User: The target is a phosphoesterase from Eubacteriales, and the binder is a nanobody.

Target sequence: MLRIIVMSDSHKNFDNVLKIVEKHNDADLFLHLGDGEHDFEDVMALYPDKNYDHVCGNCDFYSLAPAFNLIKADGKRIFFTHGHIYHVKFGIKELLYAAQGRGADIVLYGHTHNSYIEYIDGMHVVNPGSCSGMGGSATYAIIDITKAGVVPIIVKL

Starting nanobody: QLQLVETGGGLVKPGGSLRLSCVVSGFTVSDYGMAWVRQAPGKELEWVSTIHARFDIIYYEDSVRGRFTISTDNAKNTLYLQMSSLKPEDTAVYYCARIRWTPRFVDRDDGPWGQGTQVTVSS

The two are predicted to dock like this:
Amino acid sequence: MLRIIVMSDSHKNFDNVLKIVEKHNDADLFLHLGDGEHDFEDVMALYPDKNYDHVCGNCDFYSLAPAFNLIKADGKRIFFTHGHIYHVKFGIKELLYAAQGRGADIVLYGHTHNSYIEYIDGMHVVNPGSCSGMGGSATYAIIDITKAGVVPIIVKL
Amino acid sequence: QLQLVETGGGLVKPGGSLRLSCVVSGFTVSDYGMAWVRQAPGKELEWVSTIHARFDIIYYEDSVRGRFTISTDNAKNTLYLQMSSLKPEDTAVYYCARIRWTPRFVDRDDGPWGQGTQVTVSS
């Protein structure tokens, strides 16, 4: 089993990013989907021996991170993005088209601050929601890749 | 002890190709982030490329994207940099390193580092 922790839209809430990483000390990979690059980088500096990746959001000015990435974990292709370049606030059709063209098994996006899990056209589509805590609820996602398949869950802080 | 040894540098004409090798001992190359970094004469260290082979995470500096390919061979515990379409601006000592936290950033405190291999691109 391989465990991936997915968070997004931390918007200056370093403490919540830190809580997530510390709670899941044994996770195999930590992903941040944008709008909180400095929060994530600060946690990476505290725990440099963990595995991380991130993409930039629309609020991450002058970021060196890409707007999307495609990675592979235990034979599953993971397409992840903040989603602003695919206009995800107006629906996910553009996002799904881009991910499907790249052979994604798992599609991760943020930006909307709304948690979401669905299986669409052979892809697990997951939005972890916002871990910022603004609006009263902070969420993130756990993606477990097992021999039986991919198991996404949304977790409330 | 942890050891990284770079080879494969040399003199090459513009437009030519070289493959750099970094033979690793003391740890498994695919379990860590690995980087190529270069230093041109009189310049600061410049990050070139990063790979985490376990997750297929690969990044390139903009000026080398499309010309350089980073890869690993787990059987030989070796990191590679295939360089093509070489330009005079690619002239540098090339180092491999293990990195710890970000795929597009290499810090002086990352490591261990190799001793470097010289690449010279000249007519």

What is the site like?

Model: It spans target strands carrying Leu29, Asn51, Asp53 and Asn69, loops carrying Asp28, Pro48 and Ala65, and a helix carrying Met44. The nanobody meets it with CDR2 and CDR3. Numbering is sequential along each chain, with no antibody scheme. All structures and binding effects here come from computation rather than experiment.

User: What does Y59P do in CDR2?

Model: This design is predicted to bind far worse than the start. Tyr59 hydrogen-bonds to target Asp53 and Asn69 and rests against Asp53 and Pro66. Proline has neither the hydroxyl nor the reach, which may be why no reliable pose emerges.

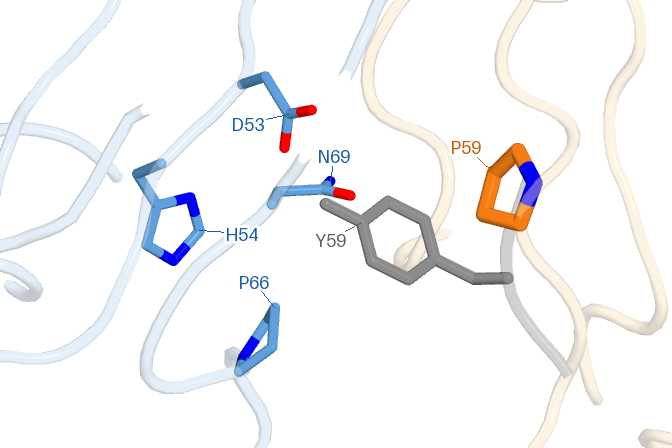
Y59P beside target Asp53, Pro66 and Asn69, with the old side chain gray, the new one orange and target residues blue. Here and below, any dashes link polar atoms that lie close in one sampled model; the text counts only contacts that most of the models share.

User: What about H52N, F55W and D56E together, all in CDR2?

Model: The combination is computed to be strongly unfavorable. In the start, His52 hydrogen-bonds to target Asn51, Phe55 nestles among target Leu2, Asp28, Leu29, Asn51 and Ala73, and Asp56 only grazes the surface. Tryptophan may overfill the phenylalanine's space, but the new pose is uncertain and no edit can be singled out.

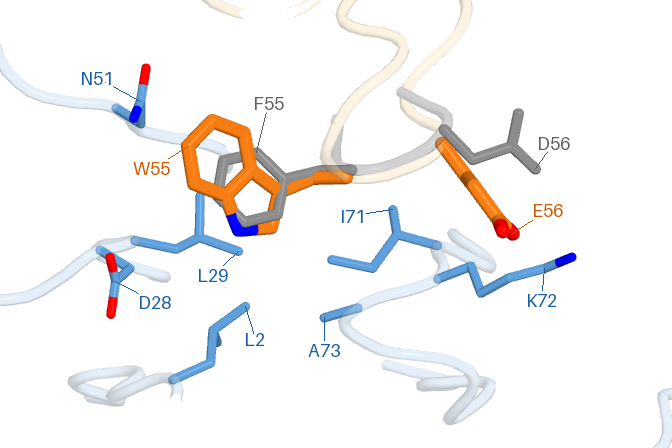
F55W and D56E, overlaid on the earlier pose near target Leu2, Leu29 and Lys72.

User: And I57A, in the same loop?

Model: It is predicted to bind worse than the start. Ile57 lies against target Asp53. Alanine is probably too short to cover that part of the strand, and the design has no dependable placement.

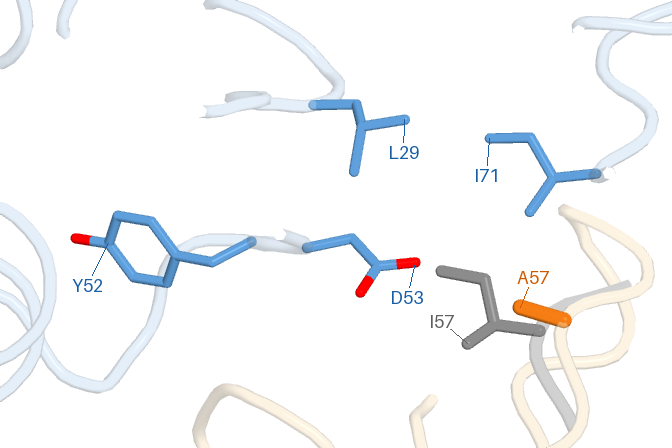
I57A with target Leu29, Asp53 and Ile71.

User: How does R100D in CDR3 fare?

Model: This edit is computed to be highly unfavorable. Arg100 leans on target Pro48, whereas the aspartate design finds no clear pose. The edit shortens the side chain and may put a negative charge near target Asp49.

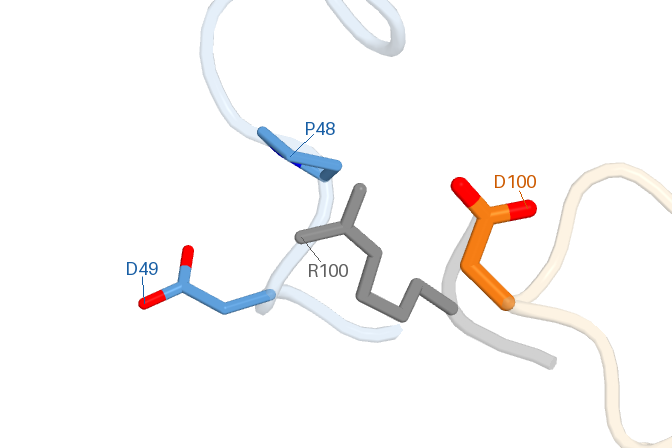
R100D with target Pro48 and Asp49.

User: What happens with Y59L?

Model: Predicted binding is far worse, and the start remains the current lead. Leucine is hydrophobic but cannot make tyrosine's hydrogen bonds to target Asp53 and Asn69, and the pose becomes unreliable. Together with proline, this suggests the position needs the ring, its hydroxyl or both.

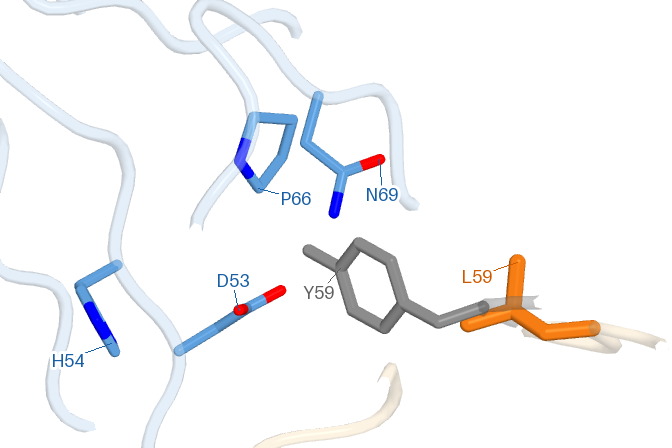
Y59L with target Asp53, Pro66 and Asn69.

User: And F55R and D56E, with R104S in CDR3?

Model: That design is predicted to bind far worse. It puts a charge where Phe55 meets the target's leucines, lengthens the peripheral Asp56, and trims Arg104, which touches target Ala65. Burying a charge is plausibly costly, though without a trustworthy pose or separate edits the cause stays open.

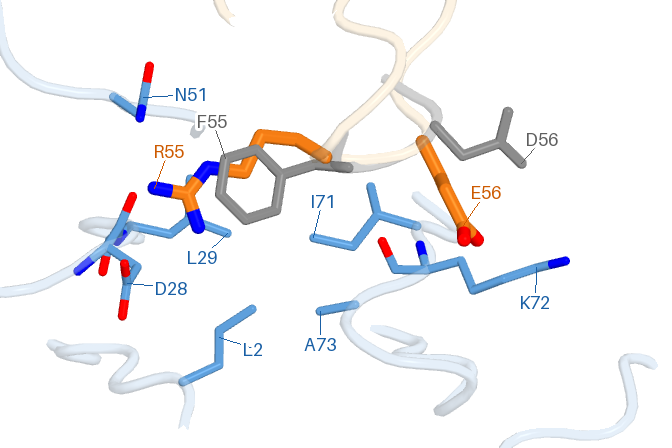
F55R and D56E, overlaid on the earlier pose near target Leu2, Asp28, Leu29 and Lys72.

User: What does W101G do in CDR3?

Model: It is computed to be strongly favorable, and this design becomes the current lead. Trp101 lies against target Met44 and Pro48, while Gly101 makes a backbone-to-backbone hydrogen bond with Pro48. Nearby, Arg100 gains a salt bridge to target Asp49, and Arg104 gains one to target Asp53 plus a hydrogen bond to His54. Less bulk and more backbone freedom probably let the loop settle closer.

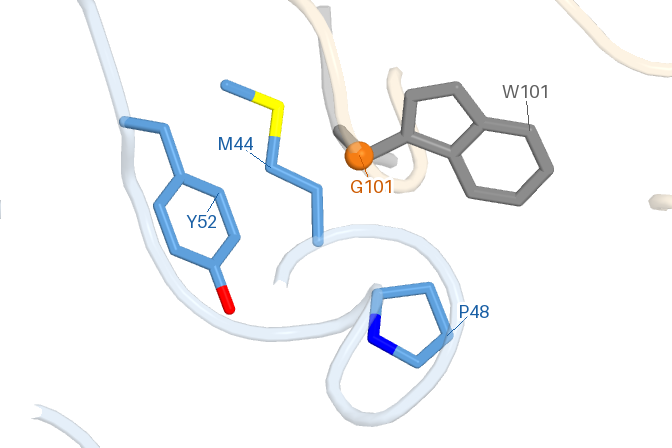
W101G with target Met44, Pro48 and Tyr52.

User: From there, what about G101Y?

Model: The design is predicted to bind worse than the current lead. Tyr101 touches target Met44, Pro48 and Tyr52, but the backbone hydrogen bond disappears, as does the salt bridge from Arg100 to target Asp49. As with tryptophan, the ring's packing seems to come at the expense of polar contacts.

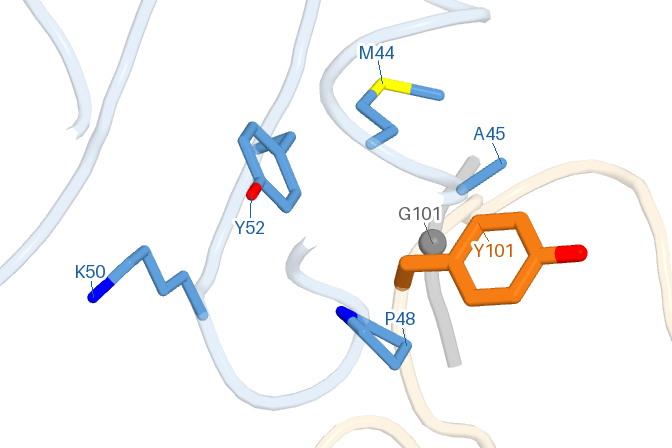
G101Y with target Met44, Pro48 and Tyr52.

User: How about F55Y, I57R and G101F?

Model: Together they are computed to be very unfavorable. They add a hydroxyl to Phe55 in its largely nonpolar niche, a charge where Ile57 meets target Asp53 and Ile71, and a ring where Gly101 bonds to target Pro48. Any of these could explain why the pose is no longer well defined.

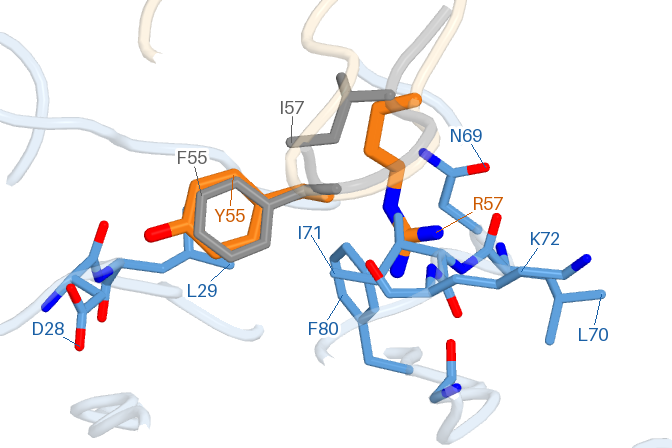
F55Y and I57R, overlaid on the earlier pose near target Leu29, Ile71 and Phe80.

User: And R100W alone?

Model: Binding is predicted to be far worse. Arg100 in the current lead contacts target Pro48 and pairs with Asp49. Tryptophan cannot form that salt bridge, and no convincing pose results. Like aspartate, it points to a preference for a long, positive side chain here.

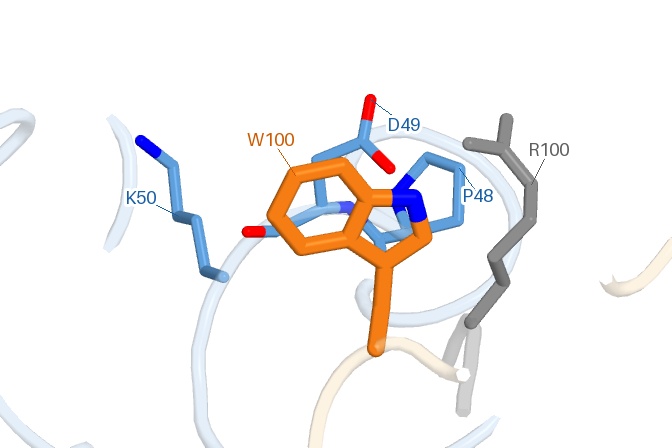
R100W, overlaid on the earlier pose near target Pro48, Asp49 and Lys50.

User: What about Y32N in CDR1, with P103M and R104N in CDR3?

Model: This set is computed to be strongly unfavorable. Tyr32 has no steady target contact, Pro103 sits against target Asp53, and Arg104 engages target Asp53, His54 and Ala65. Lost arginine contacts or altered loop shapes could be responsible, but the new placement is too uncertain to say.

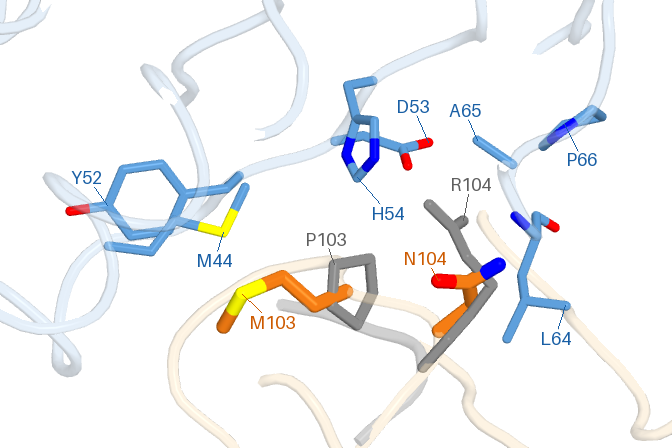
R104N and P103M, overlaid on the earlier pose near target Asp53, His54 and Ala65.

User: What does I57N do?

Model: It is predicted to bind worse. Ile57 packs against target Asp53 and Ile71; Asn57 still touches Ile71 and hydrogen-bonds to target Asp53 and Asn69. However, Phe55 loses contact with target Asp28, and Arg104 loses its bond to target His54. The new bonds may not repay those losses and the cost of stripping water from an amide.

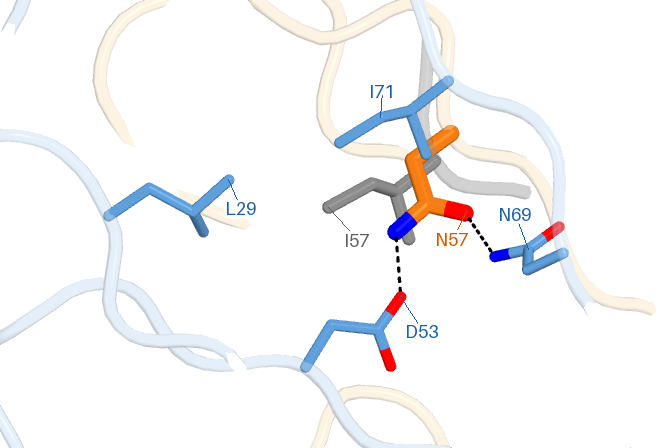
I57N with target Asp53, Asn69 and Ile71.

User: And G33A, I57M and T102L, one in each CDR?

Model: The trio is computed to be unfavorable. Ala33 makes no steady contact, where glycine brushes target Asn51. Met57 adds target Leu29 to isoleucine's contacts, and Leu102 packs against target Glu41, Met44 and His54, where threonine hardly reaches. Yet His52 loses packing with target Asn51, and Tyr59 with target Asp53 and Pro66, so the added bulk may shift CDR2.

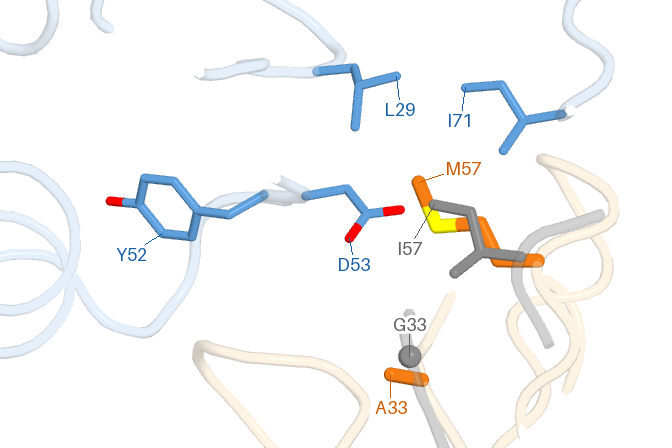
I57M and G33A with target Leu29, Asp53 and Ile71.

User: What about T102N by itself?

Model: This design is predicted to bind better and becomes the current lead, keeping Gly101. Thr102 only skims target Met44 and His54, whereas Asn102 rests against Met44. The gain may reflect a closer fit to the helix, since no new hydrogen bond appears.

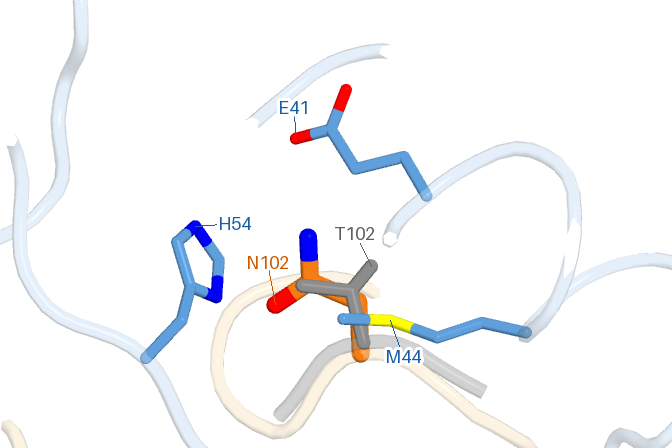
T102N with target Glu41, Met44 and His54.

User: And S30Y in CDR1, with P103L and R104Y?

Model: These edits are computed to be favorable against the current lead and are carried forward. Neither serine nor tyrosine at binder position 30 holds a target contact, and Leu103 meets target Asp53 as proline does. Tyr104 trades arginine's hydrogen bond to target His54 for packing against His54 and Leu64, while keeping Ala65. The ring may suit that partly nonpolar patch, but its contribution is not isolated.

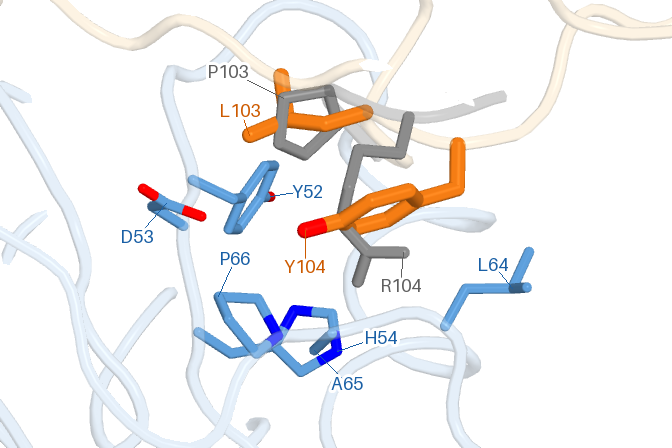
R104Y and P103L with target Asp53, His54, Leu64 and Ala65.

User: Which design ranks highest overall?

Model: The one carrying S30Y, W101G, T102N, P103L and R104Y. It is predicted to bind far better than the start, with a confidently modelled interface.

Its sequence: QLQLVETGGGLVKPGGSLRLSCVVSGFTVYDYGMAWVRQAPGKELEWVSTIHARFDIIYYEDSVRGRFTISTDNAKNTLYLQMSSLKPEDTAVYYCARIRGNLYFVDRDDGPWGQGTQVTVSS

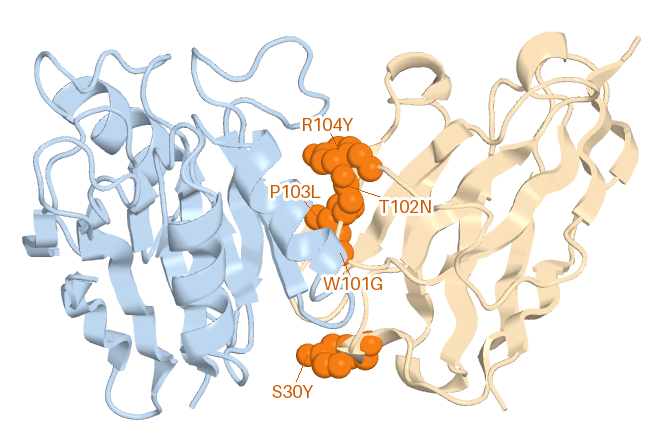
The whole final complex, with the target pale blue, the binder pale orange and side chains that differ from the start as orange spheres.

User: What does this target want from a binder?

Model: In CDR2, the predictions favor Phe55 against the target's leucines, a medium-sized nonpolar Ile57 beside target Ile71, and Tyr59 bonding to target Asp53 and Asn69. His52 bonds to target Asn51 and Arg54 pairs with target Asp28, though neither is varied alone.

In CDR3, they favor a positive Arg100 facing target Asp49, glycine at 101 for the backbone bond to target Pro48, and a compact Asn102 against target Met44. Leu103 and Tyr104 supply packing, and are supported only as a set with Tyr30.

They disfavor aromatic bulk at binder position 101, a tiny or polar residue at 57, and the tested replacements of Tyr59 and Arg100. Added contacts are not expected to help when they displace those already holding the loops in place.